Editing a nanobody against a Leucobacter XRE-family regulator

Target, a Leucobacter transcriptional regulator with an XRE-family HTH domain: MVLMRQEIGDVLRDFRLQKGRTLRQVAGEASVALGYLSEVERGQKEASSEILAAVAEALQTPLSVIMGEVSERLAVIEGLSLPISSGVPDTVPAEFVSGYAPALVS

Starting nanobody (VHH): EVQLVESGGGLVQPGGSLRLSCAASDYIDSFNSTGWYRQAPGKGREFVAAISKYGLGYYADSVKGRFTISRDNSKNTVYLQMNSLRAEDTAVYYCAARDVSNPLITYWGQGTQVTVSS

Folding the sequences together gives this model.
């Protein structure tokens, strides 16, 4: 099961670490309790829109970049749920393949 | 046409290591993300790891702490370092890249076999 709060937390943590910032530095700049931000990063709390904006500002990262990364991670994970289009057998004749196609099972 | 070519698969003993490579025919910056999926015989394809255009790597829970994804933009190549391999890691590993301009387009490699067996 994919939990949006888990992905949001992971992305916030990853950007924070990439920028070399401690949890305390970001919490202080965003005016949130250290323990609260820790729970947000671990996906144990859902941050409000205001908290997300404050944390994004503390990270000097546009909220749109943060949410775009969340969206991309969800899309990558959800790609496992999409139906594979039918059309070719398991053994594909050379004239039908110019690259890899997902496995097709009828 | 974008092409992805995987390499680095093989046979390895439990606890061993392999490094997979995914070489892209276009600049790596042409993708929102590039990563790895795997499929064992008789099972569905599962997400393994990916690296975003911002350089952030992320992983399936089953491989966290054992696998590391990285990229080398000068070679248009993404790497998956696989350590502490287990029998359940046995699968065909596929490189996949999501187009930066069209989120409905995903490019796939042909796959490379990884077999973990004593």
């Amino acid at each position: 099961m994919v939990l949006m709060r888990q992905e949001i937390g992971d992305v916030l943590r990853d950007f924070r670490l990439q920028k070399g910032r401690t949890l305390r530095q970001v919490a202080g700049e965003a005016s949130v309790a250290l323990g609260y931000l820790s729970e947000v990063e671990r996906g144990q709390k859902e941050a409000s829109s205001e908290i997300l904006a404050a944390v994004a500002e503390a990270l000097q990262t546009p909220l749109s970049v943060i949410m775009g990364e969340v969206s991309e991670r969800l899309a990558v994970i959800e790609g496992l749920s999409l139906p594979i289009s039918s059309g070719v057998p398991d053994t594909v004749p050379a004239e039908f393949v110019s690259g890899y196609a997902p496995a097709l099972v009828s | 046409e974008v092409q992805l070519v995987e390499s680095g698969g093989g046979l390895v003993q439990p606890g061993g290591s392999l490094r997979l490579s995914c070489a892209a025919s276009d600049y790596i910056d042409s993708f929102n993300s590039t990563g790895w999926y795997r499929q064992a015989p008789g099972k569905g394809r599962e997400f393994v790891a990916a690296i975003s255009k911002y350089g952030l790597g992320y992983y399936a829970d089953s491989v966290k702490g054992r696998f590391t994804i990285s990229r080398d933009n000068s070679k248009n190549t993404v790497y998956l370092q696989m350590n502490s391999l287990r029998a359940e890691d046995t699968a065909v590993y596929y490189c996949a890249a999501r187009d930066v301009s069209n989120p409905l387009i995903t490019y796939w490699g042909q796959g490379t076999q990884v077999t973990v067996s004593s």

The site combined helical target residues (Asp14, Phe15, Gln18, Val65, Glu69, Glu72, Arg73 and Val76) with a loop around Leu80. The nanobody met the helices mainly through its CDRs and the loop through its framework. Its numbering here is sequential, not an antibody scheme. All structures and binding effects below were computed, not measured. Each candidate was built on and compared with the parent, meaning the best design so far.

1. N32R+I105R. The binder's Asn32 in CDR1 rested against target Glu72, while Ile105 in CDR3 had no steady contact. What the pair produced was essentially unaltered predicted binding, so the parent stayed. In a shifted pose, Arg32 still lay against Glu72 and Arg105 grazed target Asp90. Neither formed a salt bridge, despite the complementary charges.

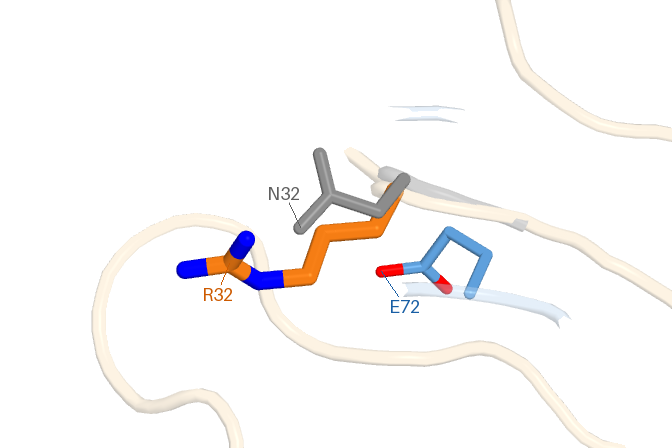
N32R near target Glu72, with the old binder overlaid on the new pose; old side chains are gray, new ones orange and target residues blue. Dashes in these pictures mark polar contacts in a single prediction; the text goes by what most predictions agree on, which may be fewer bonds.

2. L56M+Y58R. In CDR2, Leu56 nestled among target Asp14, Phe15, Gln18 and Glu69, and Tyr58 leaned on target Arg73. This variant looked like a far worse binder in the prediction and was dropped. No reliable pose emerged. Arginine facing Arg73 could have been repulsive, and flexible methionine may have fitted less snugly than leucine.

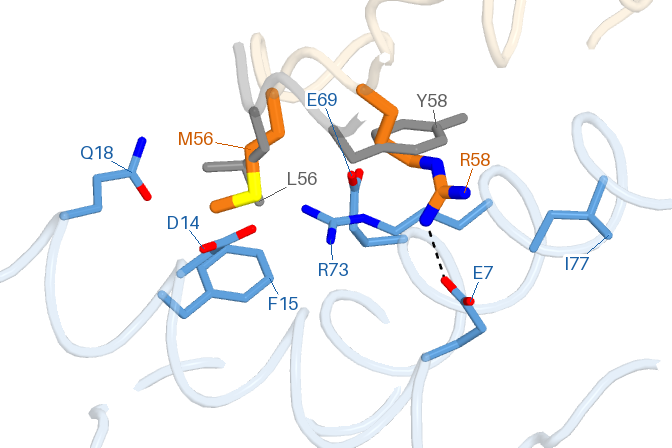
L56M+Y58R with target Asp14, Phe15, Gln18, Glu69 and Arg73.

3. S52N+Y54K+Y58D+R98I. Ser52 hydrogen-bonded to target Glu69. Tyr54 touched target Phe15 and Val65, and its backbone bonded to Gln18. Tyr58 met target Arg73, and Arg98 in CDR3 formed a salt bridge with target Glu72. Given these edits, the nanobody was expected to bind far worse, and the parent stayed. The model found no convincing placement, probably because several polar and aromatic contacts were disturbed at once.

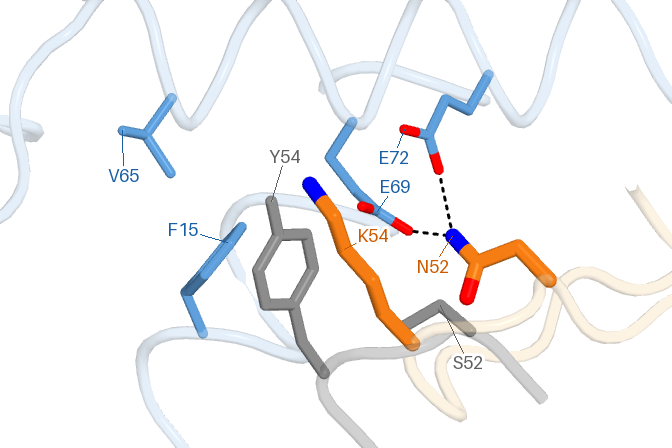
Y54K and S52N with target Phe15, Val65, Glu69 and Glu72.

4. A50I+R98E. Ala50 just brushed target Val76, and Arg98 paired with target Glu72. The computed result was weaker binding, so neither edit was kept. The nanobody adopted a different pose, with Ile50 against target Ile84 and Glu98 grazing it. Reversing the charge opposite Glu72 was a plausible cause, though the bulkier Ile50 could have contributed.

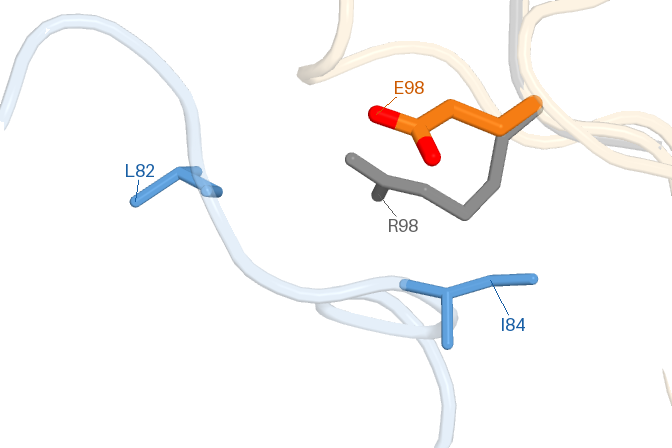
R98E near target Leu82 and Ile84, with the old binder overlaid on the new pose.

5. S52F+L56I+G57N+Y58R. Ser52 bonded to target Glu69, Leu56 filled the patch around target Phe15, Gly57 skimmed target Asp14, and Tyr58 lay on target Arg73. The modelled variant looked far worse than the parent and was discarded. Its pose was too uncertain to interpret. Phenylalanine could not supply serine's hydrogen bond, and arginine again stood at 58, but no single edit could be blamed.

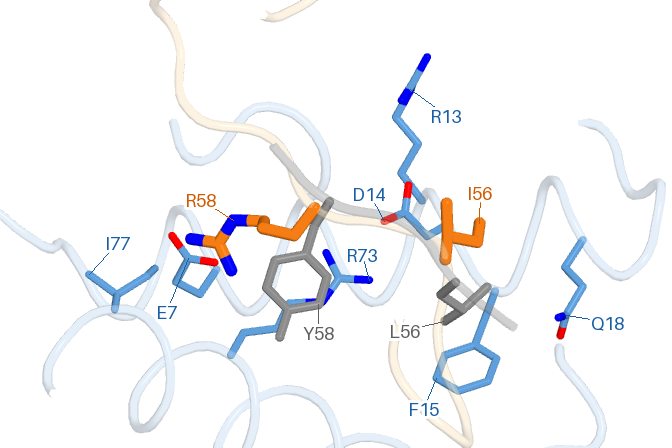
L56I and Y58R laid onto the parent's pose, with target Asp14, Phe15, Gln18 and Arg73.

6. N32R+Y58F+V100L+I105R. Asn32 touched target Glu72 and Tyr58 touched target Arg73, while Val100 and Ile105 had no steady partners. With these edits, the nanobody was predicted to bind better, and it became the parent. Phe58 reached target Val76 as well as Arg73, Arg32 stayed on Glu72, and Leu100 and Arg105 made no lasting contact. As the pose shifted, framework Tyr37 gained target Ser81 and Phe47 lost target Leu80. The arginine pair had been neutral before, so better nonpolar packing by Phe58 was an attractive explanation, though it was never isolated.

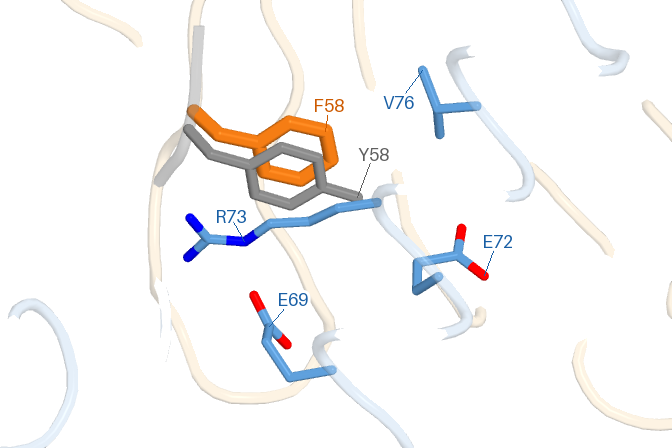
Y58F with target Glu69, Glu72, Arg73 and Val76.

7. G55N. Gly55 in CDR2 only skimmed target Gln18. What this edit produced was about the same predicted affinity, and it was not kept. Asn55 skimmed Gln18 too, apparently adding nothing useful. A shift brought the binder's Phe47 onto target Ile77 and took Tyr37 off target Ser81.

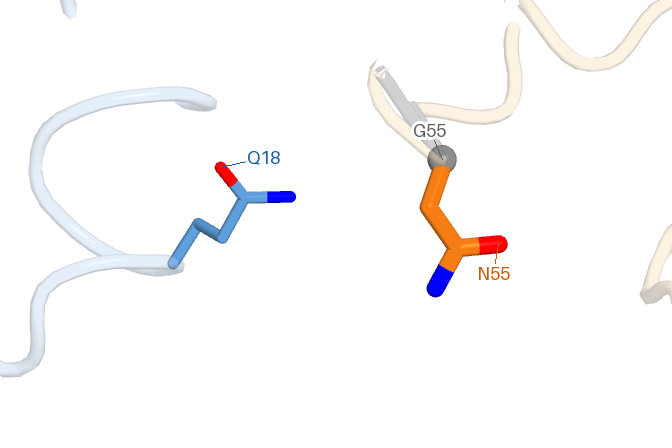
G55N near target Gln18, with the old binder overlaid on the new pose.

8. S33R. Ser33 in CDR1 sat against target Glu72 and hydrogen-bonded to it. The variant looked like a far poorer binder in the model, so the parent stayed. No dependable pose was found. Arginine beside glutamate sounded sensible, but the long side chain probably lacked room where serine had fitted.

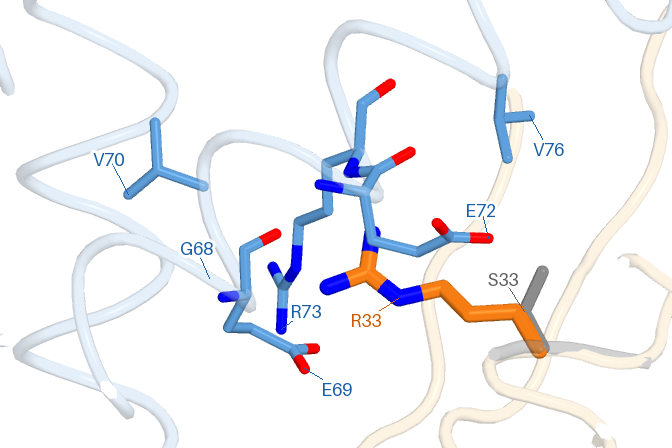
S33R laid onto the parent's pose, with target Glu69, Glu72, Arg73 and Val76.

9. I28L+L104F. Neither Ile28 in CDR1 nor Leu104 in CDR3 touched the target consistently. Given both edits, the nanobody was expected to bind better, and this became the parent. Phe104 now reached target Leu80, while Leu28 remained uninvolved. The binder's Thr106 gained a hydrogen bond to target Ser81, which Tyr37 stopped touching. The larger ring plausibly helped by covering a hydrophobic loop residue, although the edits were not separated.

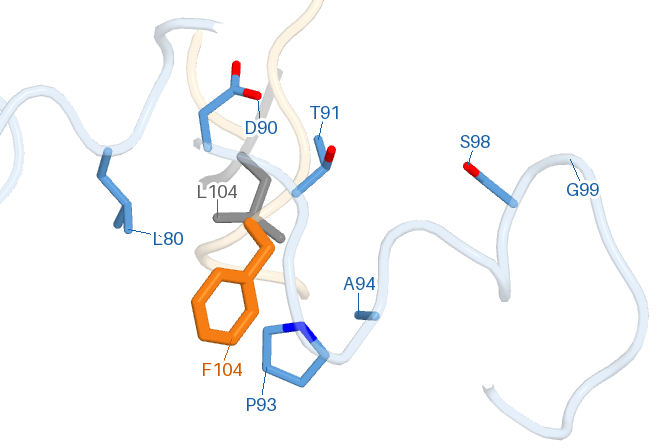
L104F with target Leu80, Asp90, Thr91 and Pro93.

10. K53I. Lys53 in CDR2 had no steady target contact. The swap left computed binding about unchanged and was not carried forward. Ile53 found no partner either, which likely explained why losing the charge mattered so little.

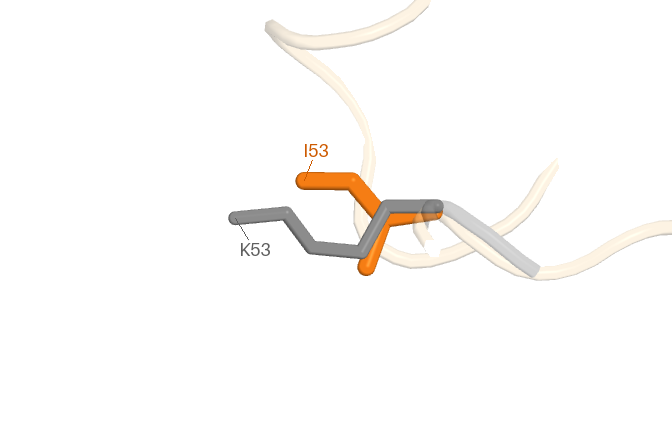
K53I, with no target residue close enough to be drawn.

11. Y54N. Tyr54 lay against target Phe15 and Val65, with a backbone hydrogen bond to Gln18. This variant looked like a better binder in the prediction and became the parent. Asn54 gave up Val65, kept the Phe15 and Gln18 contacts, and added a hydrogen bond to target Glu69. The pose shifted, and the binder's Tyr37 now touched and bonded to target Ser81. The new polar contacts seemed to outweigh the lost ring.

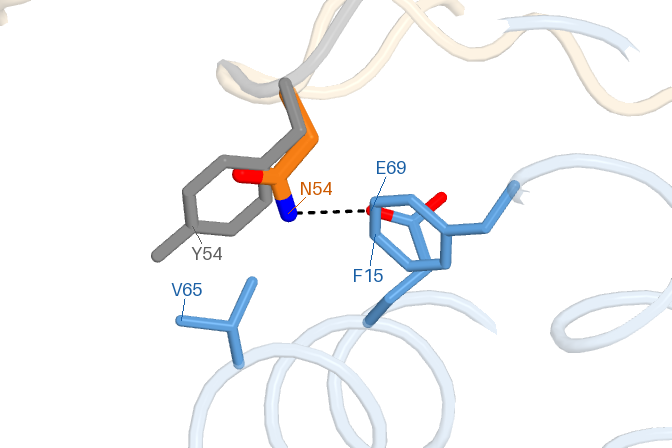
Y54N with target Phe15, Val65 and Glu69.

12. L56G. Leu56 was packed among target Asp14, Phe15, Gln18 and Glu69. With glycine there, the nanobody was predicted to bind far worse, and the edit was rejected. Gly56 only grazed target Gln18 and Arg73. The binder's Tyr37 slid from target Ser81 and Leu82 to Leu80 and the Val76 backbone. Removing the side chain presumably emptied a central patch and unsettled the whole pose.

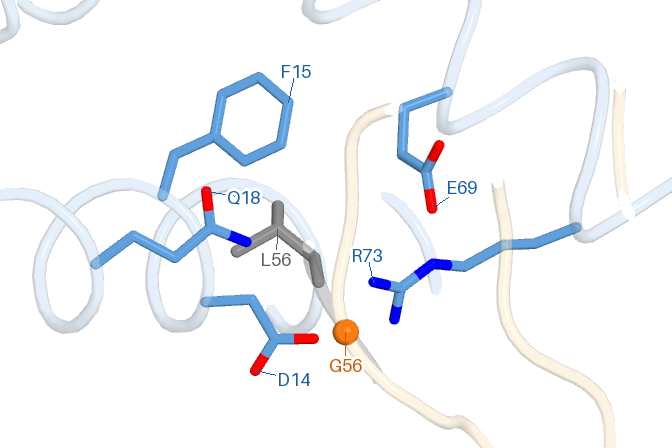
L56G with target Asp14, Phe15, Gln18, Glu69 and Arg73.

13. T34I+N54H+G55N+F104S. Thr34 had no steady contact. Asn54 engaged target Phe15, Gln18 and Glu69, Gly55 skimmed Gln18, and Phe104 covered target Leu80. What these edits produced was weaker predicted binding, so the parent stayed. His54 preserved asparagine's contacts and added target Val65, while Ile34 and Asn55 changed little. Ser104 lost Leu80, and the binder's Tyr37 moved there from target Ser81 and Leu82. That made the missing ring at 104 the likeliest suspect.

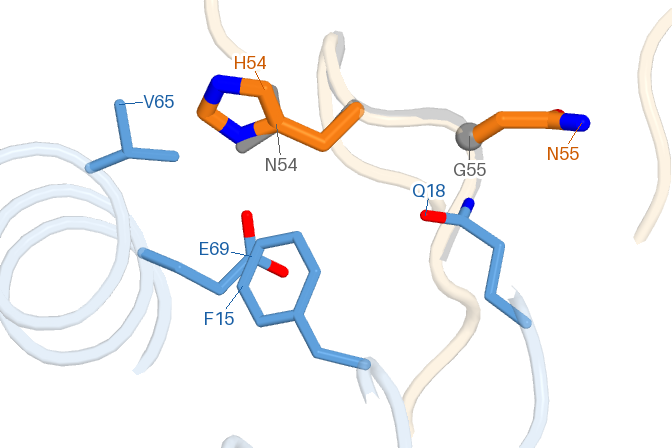
N54H and G55N with target Phe15, Gln18, Val65 and Glu69, the old binder overlaid on the new pose.

14. N54D+R98G. Asn54 hydrogen-bonded to target Glu69 beside Phe15 and Gln18, and Arg98 paired with target Glu72. The modelled variant looked far worse and was dropped. No credible pose remained. Placing an acid beside Glu69 and removing the counter-charge to Glu72 could each have hurt on this acidic helix.

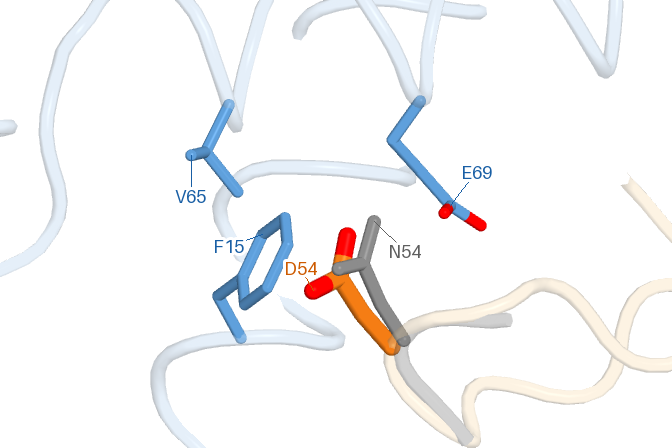
N54D laid onto the parent's pose, with target Phe15, Val65 and Glu69.

15. F58L. Phe58 spanned target Arg73 and Val76. Given leucine, the nanobody was expected to bind worse, so phenylalanine stayed. Leu58 touched the same residues, but the pose shifted. The binder's Asn54 settled against target Glu69 and the Gly57 backbone bonded to Arg73, while Arg32 lost target Glu72 and Tyr37 lost target Ser81. A flat ring probably suited the arginine better than a branched chain did.

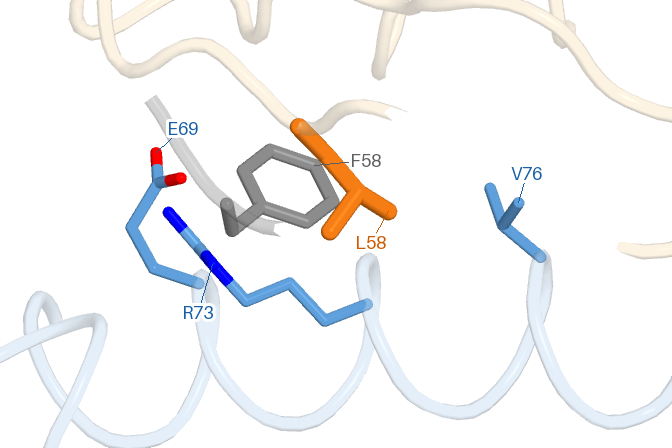
F58L with target Glu69, Arg73 and Val76.

16. R32Y+G55L+F58L+F104V. Arg32 lay on target Glu72, Gly55 skimmed target Gln18, Phe58 spanned target Arg73 and Val76, and Phe104 covered target Leu80. The computed outcome was far weaker binding, and the parent stayed. Tyr32 and Leu55 only brushed their partners, Leu58 kept both, and Val104 lost contact. In the shifted pose, the binder's Asn54 settled against target Glu69, but Tyr37 and Arg45 left target Leu82, and Leu56 left Gln18. The other edits apparently compounded the cost of F58L.

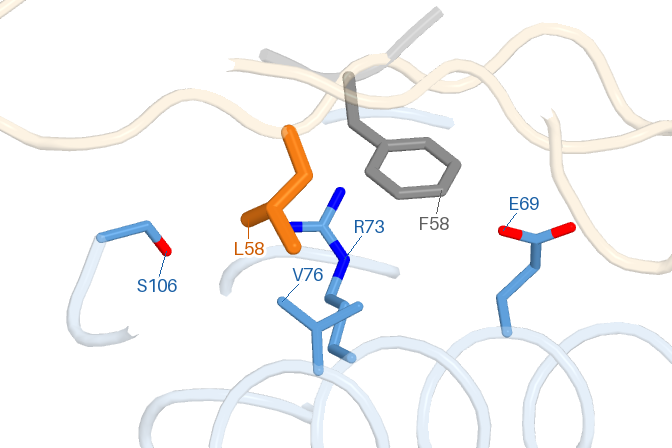
F58L with target Glu69, Arg73 and Val76.

The best design was candidate 11, carrying I28L+N32R+Y54N+Y58F+V100L+L104F+I105R. It had a confidently modelled interface and was predicted to bind far better than the start.

Final sequence: EVQLVESGGGLVQPGGSLRLSCAASDYLDSFRSTGWYRQAPGKGREFVAAISKNGLGFYADSVKGRFTISRDNSKNTVYLQMNSLRAEDTAVYYCAARDLSNPFRTYWGQGTQVTVSS

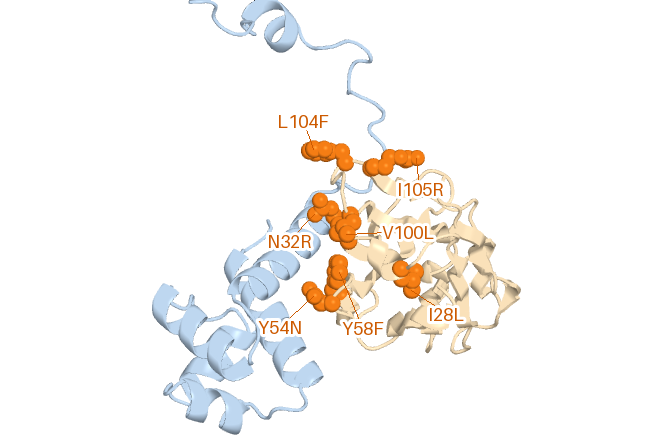
The final complex, with the target pale blue, the binder pale orange and side chains that differ from the start as orange spheres.

Along the target's acidic helix, the predictions favored compact, neutral hydrogen-bond donors: binder Ser52 and Asn54 for Glu69, and Ser33 for Glu72, alongside the salt bridge from Arg98. They favored leucine at 56 for the patch around target Phe15, and phenylalanine at 58 across target Arg73 and Val76. At the target loop, they favored binder Phe104 on Leu80, with Tyr37, Arg45, Thr106 and Trp108 meeting Ser81 and Leu82. Positions 53 and 55 tolerated the single edits tried. The clearest things to avoid were arginine at 33, glycine at 56 and leucine at 58. Evidence from combined edits also argued against charges at 54 or 58, replacing Arg98, and shrinking Phe104.